# Mutating a nanobody against an InlB B-repeat-containing protein

The target is an InlB B-repeat-containing protein from Bifidobacterium panos.

Target sequence: DGKLPLPYKPGYKFDGWYDEQGNLITSVEDAIGKKLHAKWTSMNDAFDPNGGTLPSDWTGEDGKLPVPTRDGYTFDGWYDDEGNLITSVEDAIGKKLHARWSKVNALASTGATGLAAALTALALAATGFAASALRRRRSH

Starting nanobody, numbered sequentially along the chain: EVQLVESGGGLVQAGGSLRLSCVASGITISSHWMAWYRQPPGNERDWVATIFADITMYADSVKGRFTVSRDNAKNTLYLQMNSLEPEDTATYYCWDENRKIWGQGTLVTVSS

Co-folded model of the target and the binder:
Amino acid sequence: DGKLPLPYKPGYKFDGWYDEQGNLITSVEDAIGKKLHAKWTSMNDAFDPNGGTLPSDWTGEDGKLPVPTRDGYTFDGWYDDEGNLITSVEDAIGKKLHARWSKVNALASTGATGLAAALTALALAATGFAASALRRRRSH
Amino acid sequence: EVQLVESGGGLVQAGGSLRLSCVASGITISSHWMAWYRQPPGNERDWVATIFADITMYADSVKGRFTVSRDNAKNTLYLQMNSLEPEDTATYYCWDENRKIWGQGTLVTVSS
């Protein structure tokens, strides 16, 4: 309520709604009576994978950030230039994001990489259940 | 039972026009964020236009050529597509943001 929608475009990060004068518009109240335009930043420009690899099929659907991979590392999240953890497209508007990684300890964490991947996959499956259902409907 | 049903797709020559309709049943869309998305062959869905009250929003690729509108008395969302280009070829989907419901889609093919 009071929030503008988050459209998505394959391979691009949504970077906000702007009026015809170039002002960023962030609320329904400020949008009344205006024609708005979406600004987009290529995912390669918006996301610094910091040694990792960005997914090739990311769209930004449901406001989700891409989940990169890096062999031998666990993905710790996306951080802005001020060091804040950013977890959604909405919170990433106007920001460049930098991946942070934790190196997997090959000895002590028996299955830690697998556990981290399983927990990540489970989280994506939980939120991706809705996204997967949407993708299935879109594939019709 | 809630559904969104698109119609109006078809084959059209480049430079031509089509109007798509999305009839809603089981819900009233006048107070909802309504959108059009399109899925080009072999690609993911891509946002086209959104409407809420007198607010309209357009992807840069369609700005100036497409107009989203609605008729509240008919509970119908429209997309007027002018100056069509081959790149506009796609299945077009109606989306109700408030209910998180997609229509079944209508195919638009623009021939050169």

All structures and effects on binding described here are computed rather than measured.

## Step 1

Problem: Does the binder mutation M57->Y make predicted binding tighter, looser or the same?

Solution: Looser, so the starting design remains the current lead. Binder M57, in CDR2, rests against target P5, W17 and L36. With tyrosine there, no reliable binding pose emerges. A rigid ring may fit this spot less easily than a flexible methionine.

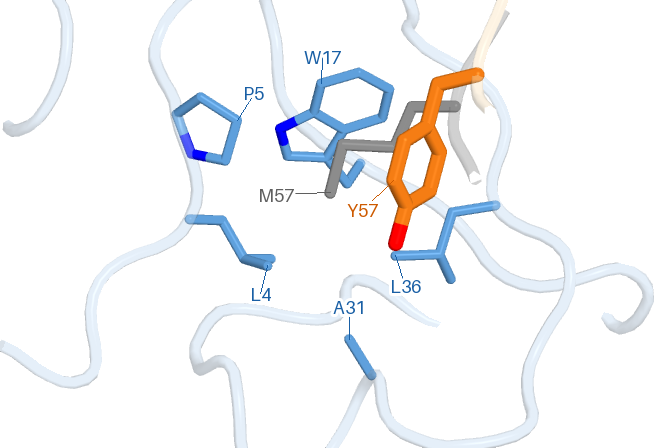
Binder M57->Y near target P5, W17 and L36, with the old side chain gray, the new one orange and target residues blue. These views use one predicted model apiece and draw its polar contacts as dashes; the text goes by what most predictions agree on, which may be fewer bonds.

## Step 2

Problem: True or false: W33->E + D54->P + Y58->L boosts the binder's predicted affinity.

Solution: False; it falls sharply, and the mutations are dropped. In the current lead, CDR1 residue W33 covers target L4, P5 and V28. In CDR2, D54 hydrogen-bonds to the backbone of target G33, and Y58 only grazes the target. The variant cannot be placed reliably. Putting a charge on a nonpolar patch is a plausible cost, though no mutation is tested alone.

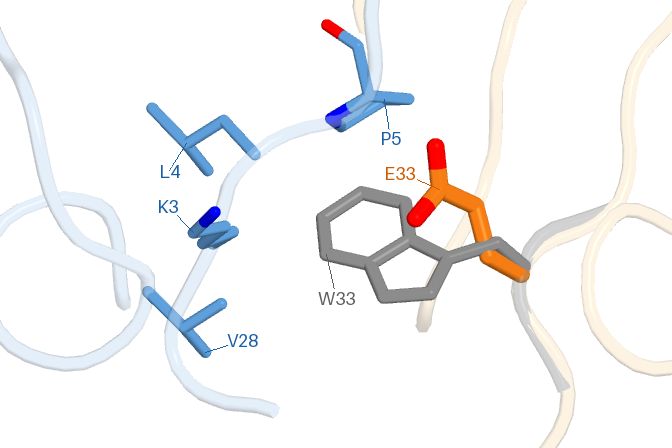
Binder W33->E near target L4, P5 and V28, with the variant laid onto the earlier pose.

## Step 3

Problem: Is the modelled effect of binder M57->A on affinity enhancing, neutral or detrimental?

Solution: Strongly enhancing, and this becomes the current lead. Alanine keeps contact with target W17 and L36 but gives up P5. Binder I55 now reaches target L36 and binder E97 reaches target P5, while binder W33 loses target V28. The smaller side chain may let the surrounding loops settle more favorably.

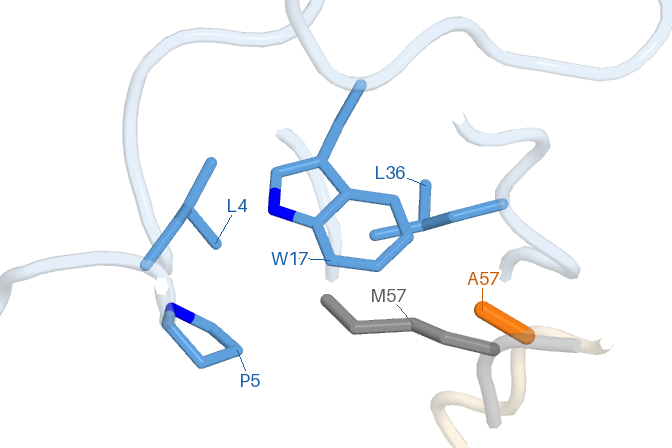
Binder M57->A near target P5, W17 and L36.

## Step 4

Problem: In which direction does T50->Y + I55->L shift the binder's predicted affinity?

Solution: Upward, and both CDR2 mutations are kept. Binder T50 only brushes target P5, whereas Y50 lies against both P5 and P7. Binder L55 retains target A31 but lacks isoleucine's contacts with I32 and L36. Aromatic rings pair well with prolines, which may explain the gain, although neither mutation is isolated.

Elsewhere, binder W33 regains target V28, and binder E44 approaches the like-charged target D57. Target L36 loses its backbone hydrogen bond with binder T56 and its contact with binder A57.

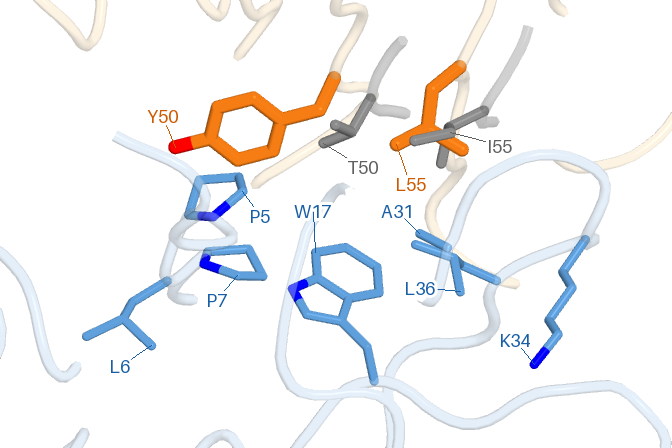
Binder T50->Y + I55->L near target P5, P7, A31 and L36.

## Step 5

Problem: What is the computed verdict on binder L55->F: tighter, looser or the same binding?

Solution: Much looser, so leucine stays. The side chain trades its contact with target A31 for one with target L36. The broad ring may be unable to sit against the helix that carries A31.

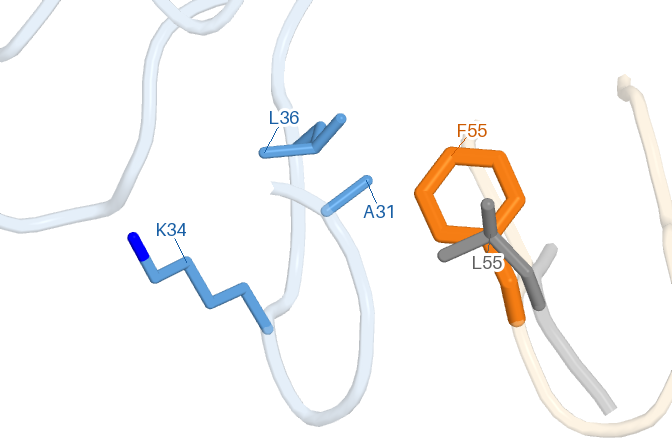
Binder L55->F near target A31, K34 and L36.

## Step 6

Problem: True or false: Y50->W + L55->V + E97->M is expected to raise the binder's affinity.

Solution: False; predicted affinity drops steeply, and the current lead stands. Before the change, binder Y50 and the CDR3 residue E97 both touch target P5, and binder L55 touches target A31. Afterward there is no dependable pose, so contacts cannot show which mutation is responsible.

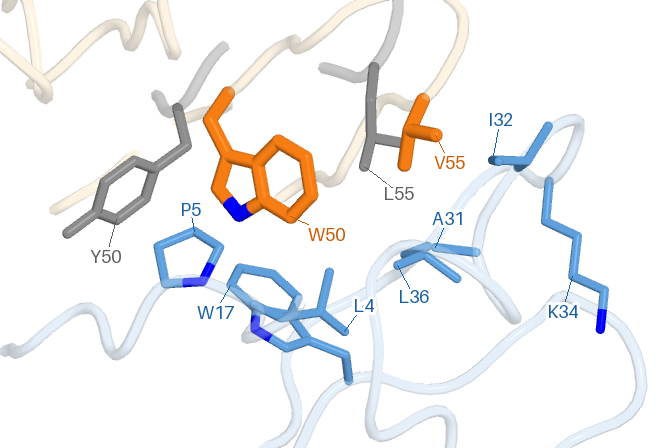
Binder Y50->W + L55->V near target P5, W17 and A31.

## Step 7

Problem: How is binder A53->L classified for predicted affinity: enhancing, neutral or detrimental?

Solution: Roughly neutral, and it is not carried forward. Neither alanine nor leucine makes lasting contact with the target from this CDR2 position, so the added nonpolar surface probably has nothing to cover.

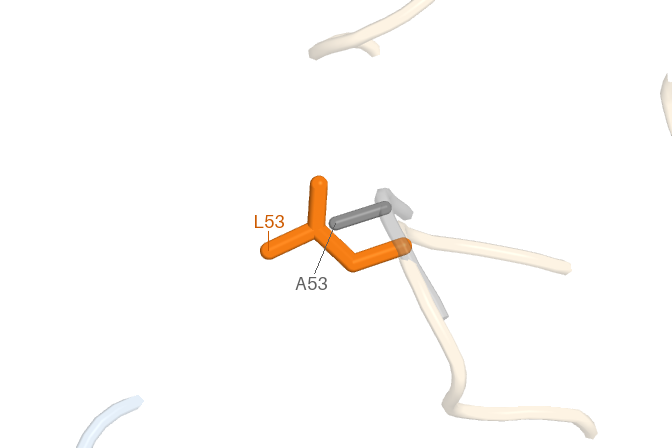
Binder A53->L, with no target residue close enough to be drawn.

## Step 8

Problem: Which way does Y50->G + A57->Y + E97->V move the binder's modelled affinity?

Solution: Far downward, leaving the current lead in place. The mutations alter binder Y50 over target P5 and P7, binder A57 beside target W17, and binder E97 beside target P5. No trustworthy pose results. Removing one ring from the prolines while crowding another in near W17 could hurt at both sites.

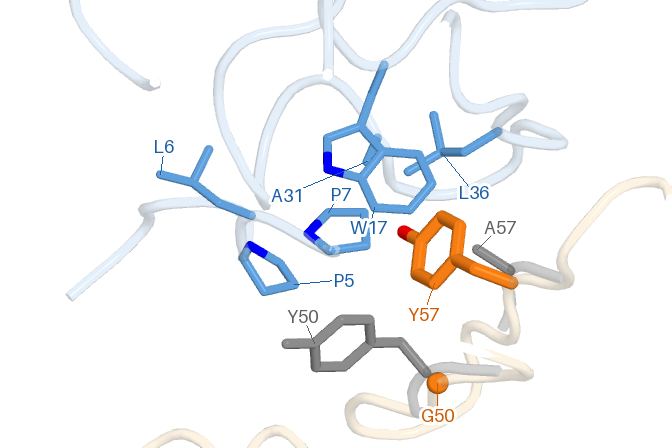
Binder Y50->G + A57->Y near target P5, P7 and W17, with the variant laid onto the earlier pose.

## Step 9

Problem: With Y50->H + T56->I + A57->M in the binder, is binding predicted to be tighter, looser or the same?

Solution: Tighter, and all three enter the current lead. Binder H50 keeps a ring against target P5 and P7, the restored M57 touches target P5 as well as W17, and binder position 56 has no stable contact before or after. Binder E97 gains a hydrogen bond to the backbone of target L6, while binder K63 loses one to target H37.

Methionine fares much worse than alanine in step 3, so its value may depend on its neighbors, or the other mutations may outweigh its cost.

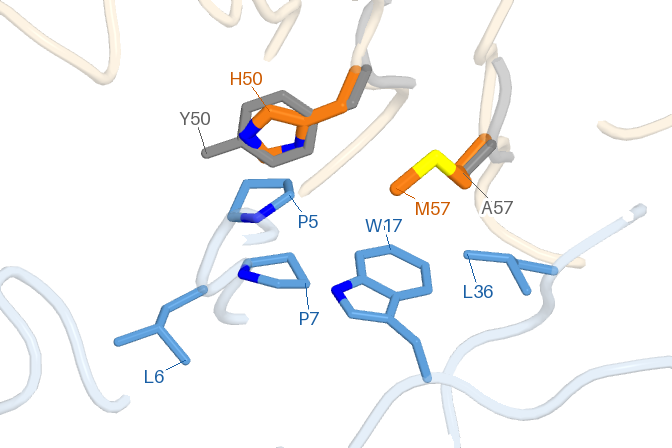
Binder Y50->H + A57->M near target P5, L6, P7 and W17.

## Step 10

Problem: True or false: L55->V improves the binder's computed affinity.

Solution: False; it goes down, and leucine is retained. Valine still touches target A31, and binder M57 even gains target L36, so the contacts do not explain the decline. The shorter side chain may simply fit less closely.

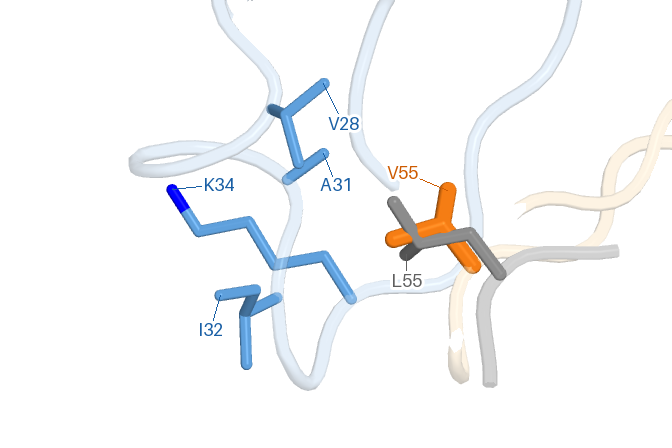
Binder L55->V near target V28, A31 and I32.

## Step 11

Problem: Is W33->L + N98->V enhancing, neutral or detrimental to the binder's expected affinity?

Solution: Severely detrimental, and neither is kept. Binder W33 hydrogen-bonds to the backbone of target K3 and spans L4, P5 and V28; leucine keeps only P5. Binder E97 also loses its hold on target P5 and L6. In CDR3, N98 has no lasting contact and V98 merely skims target H140. Losing tryptophan's broad ring and hydrogen-bond donor seems the likelier cause, though it is not isolated.

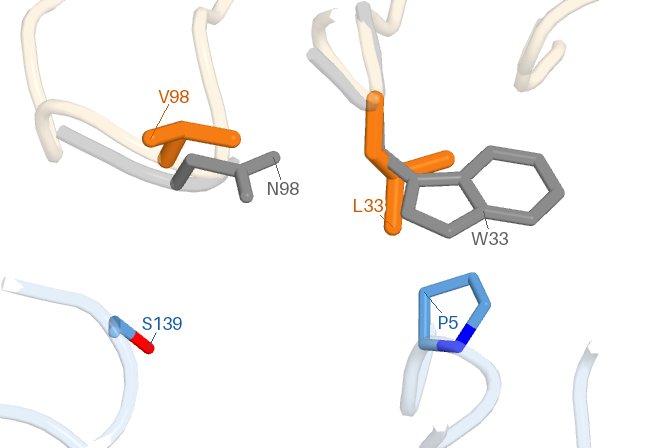
Binder W33->L + N98->V near target P5 and S139, with the old binder laid onto the new pose.

## Step 12

Problem: In which direction is W33->Y + H50->M + F52->Y predicted to shift the binder's affinity?

Solution: Steeply downward, so the current lead holds. Binder W33 and F52 share target V28, and binder H50 lies on target P5 and P7. The variant has no reliable placement, leaving the cause uncertain. Keeping binder positions 33 and 52 aromatic is not enough in this combination.

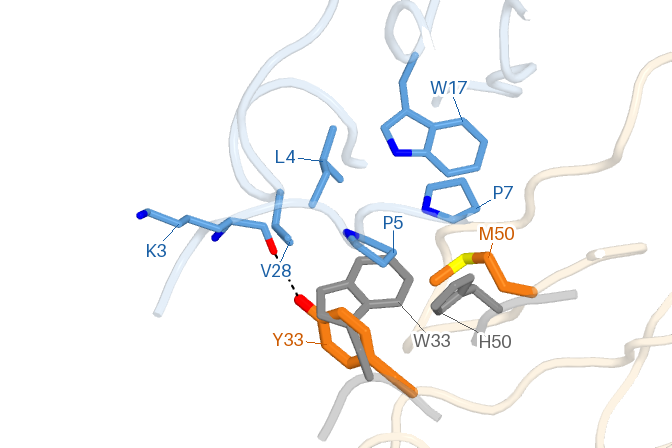
Binder W33->Y + H50->M near target K3, P5, P7 and V28.

## Step 13

Problem: Does binder L55->R + M57->R + E97->L give tighter, looser or unchanged modelled binding?

Solution: Far looser, and the variant is set aside. Arginines replace the side chains touching target A31, P5 and W17, while leucine cannot make glutamate's side-chain hydrogen bond to target L6. No convincing pose is found, perhaps because charges are costly to bury against nonpolar residues.

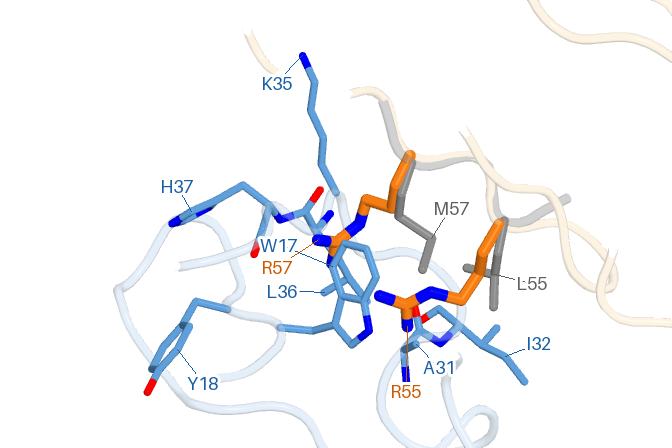
Binder L55->R + M57->R near target W17, A31 and L36, with the variant laid onto the earlier pose.

## Step 14

Problem: True or false: L55->V + E97->K increases the binder's predicted affinity.

Solution: False; it falls a long way, and the current lead is unchanged. The variant cannot be positioned with confidence. Valine alone, beside target A31, costs less in step 10. This suggests further harm from reversing the charge of binder E97, which touches target P5 and bonds to the L6 backbone.

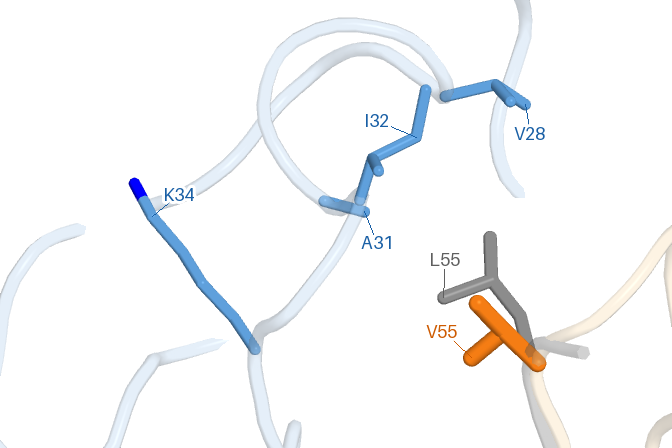
Binder L55->V near target V28, A31 and I32, with the variant laid onto the earlier pose.

## Step 15

Problem: Is the computed effect of binder H50->D + F52->H + N98->R on affinity enhancing, neutral or detrimental?

Solution: Strongly detrimental, so none is adopted. A charge replaces the ring on target P5 and P7, and a more polar ring replaces the one on target V28; binder N98 has no stable contact to lose. No dependable pose emerges, possibly because these nonpolar surfaces now face poorly matched partners.

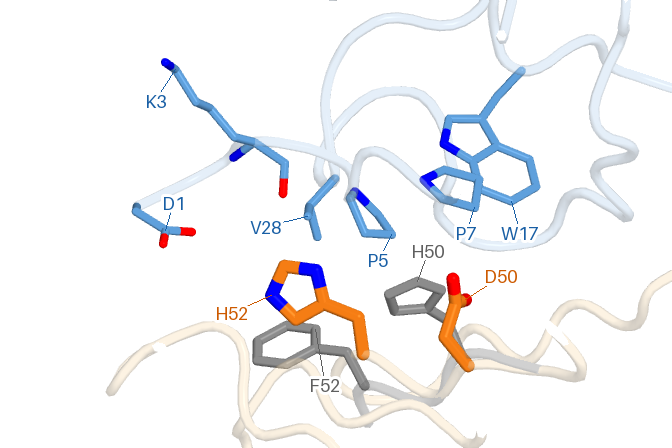
Binder H50->D + F52->H near target P5, P7 and V28, with the variant laid onto the earlier pose.

## What the target wants from a binder

The best design comes from step 9 and carries T50->H + I55->L + T56->I relative to the start. Its predicted binding is far better than the starting design's, and its interface is modelled with confidence.

Final sequence: EVQLVESGGGLVQAGGSLRLSCVASGITISSHWMAWYRQPPGNERDWVAHIFADLIMYADSVKGRFTVSRDNAKNTLYLQMNSLEPEDTATYYCWDENRKIWGQGTLVTVSS

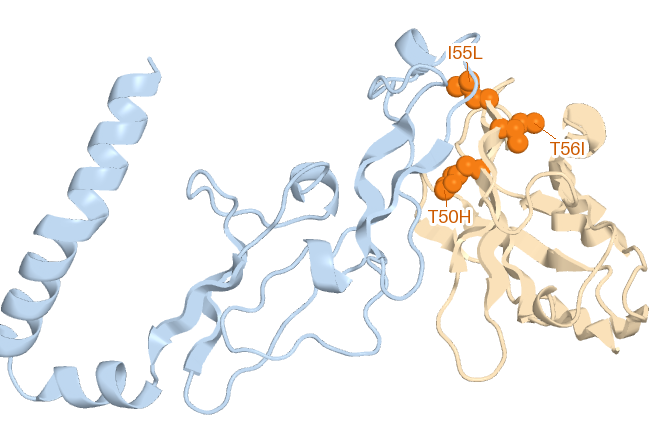
The final complex, with the target pale blue, the binder pale orange and side chains that differ from the start as orange spheres.

The predictions favor rings along the target's proline-rich loop: binder W33 over target L4 and P5, and histidine or tyrosine at binder position 50 over target P5 and P7. They also favor keeping binder E97 for its bond to the target L6 backbone. Against the target's helical V28 and A31, they favor binder F52 and L55. Beside target W17, binder position 57 takes alanine or methionine, with the choice possibly depending on its neighbors.

The framework supplies further contacts, which no mutation tests. Binder W47 lies against target P7, W17, A38 and W40 and forms a backbone hydrogen bond with target Y8, which binder Y37, R45 and W102 also touch.

The predictions disfavor tyrosine at binder position 57 and phenylalanine or valine at 55. On the evidence of combined mutations only, they also argue against replacing binder W33, F52 or E97, and against placing charges at binder positions 33, 50, 55 or 57.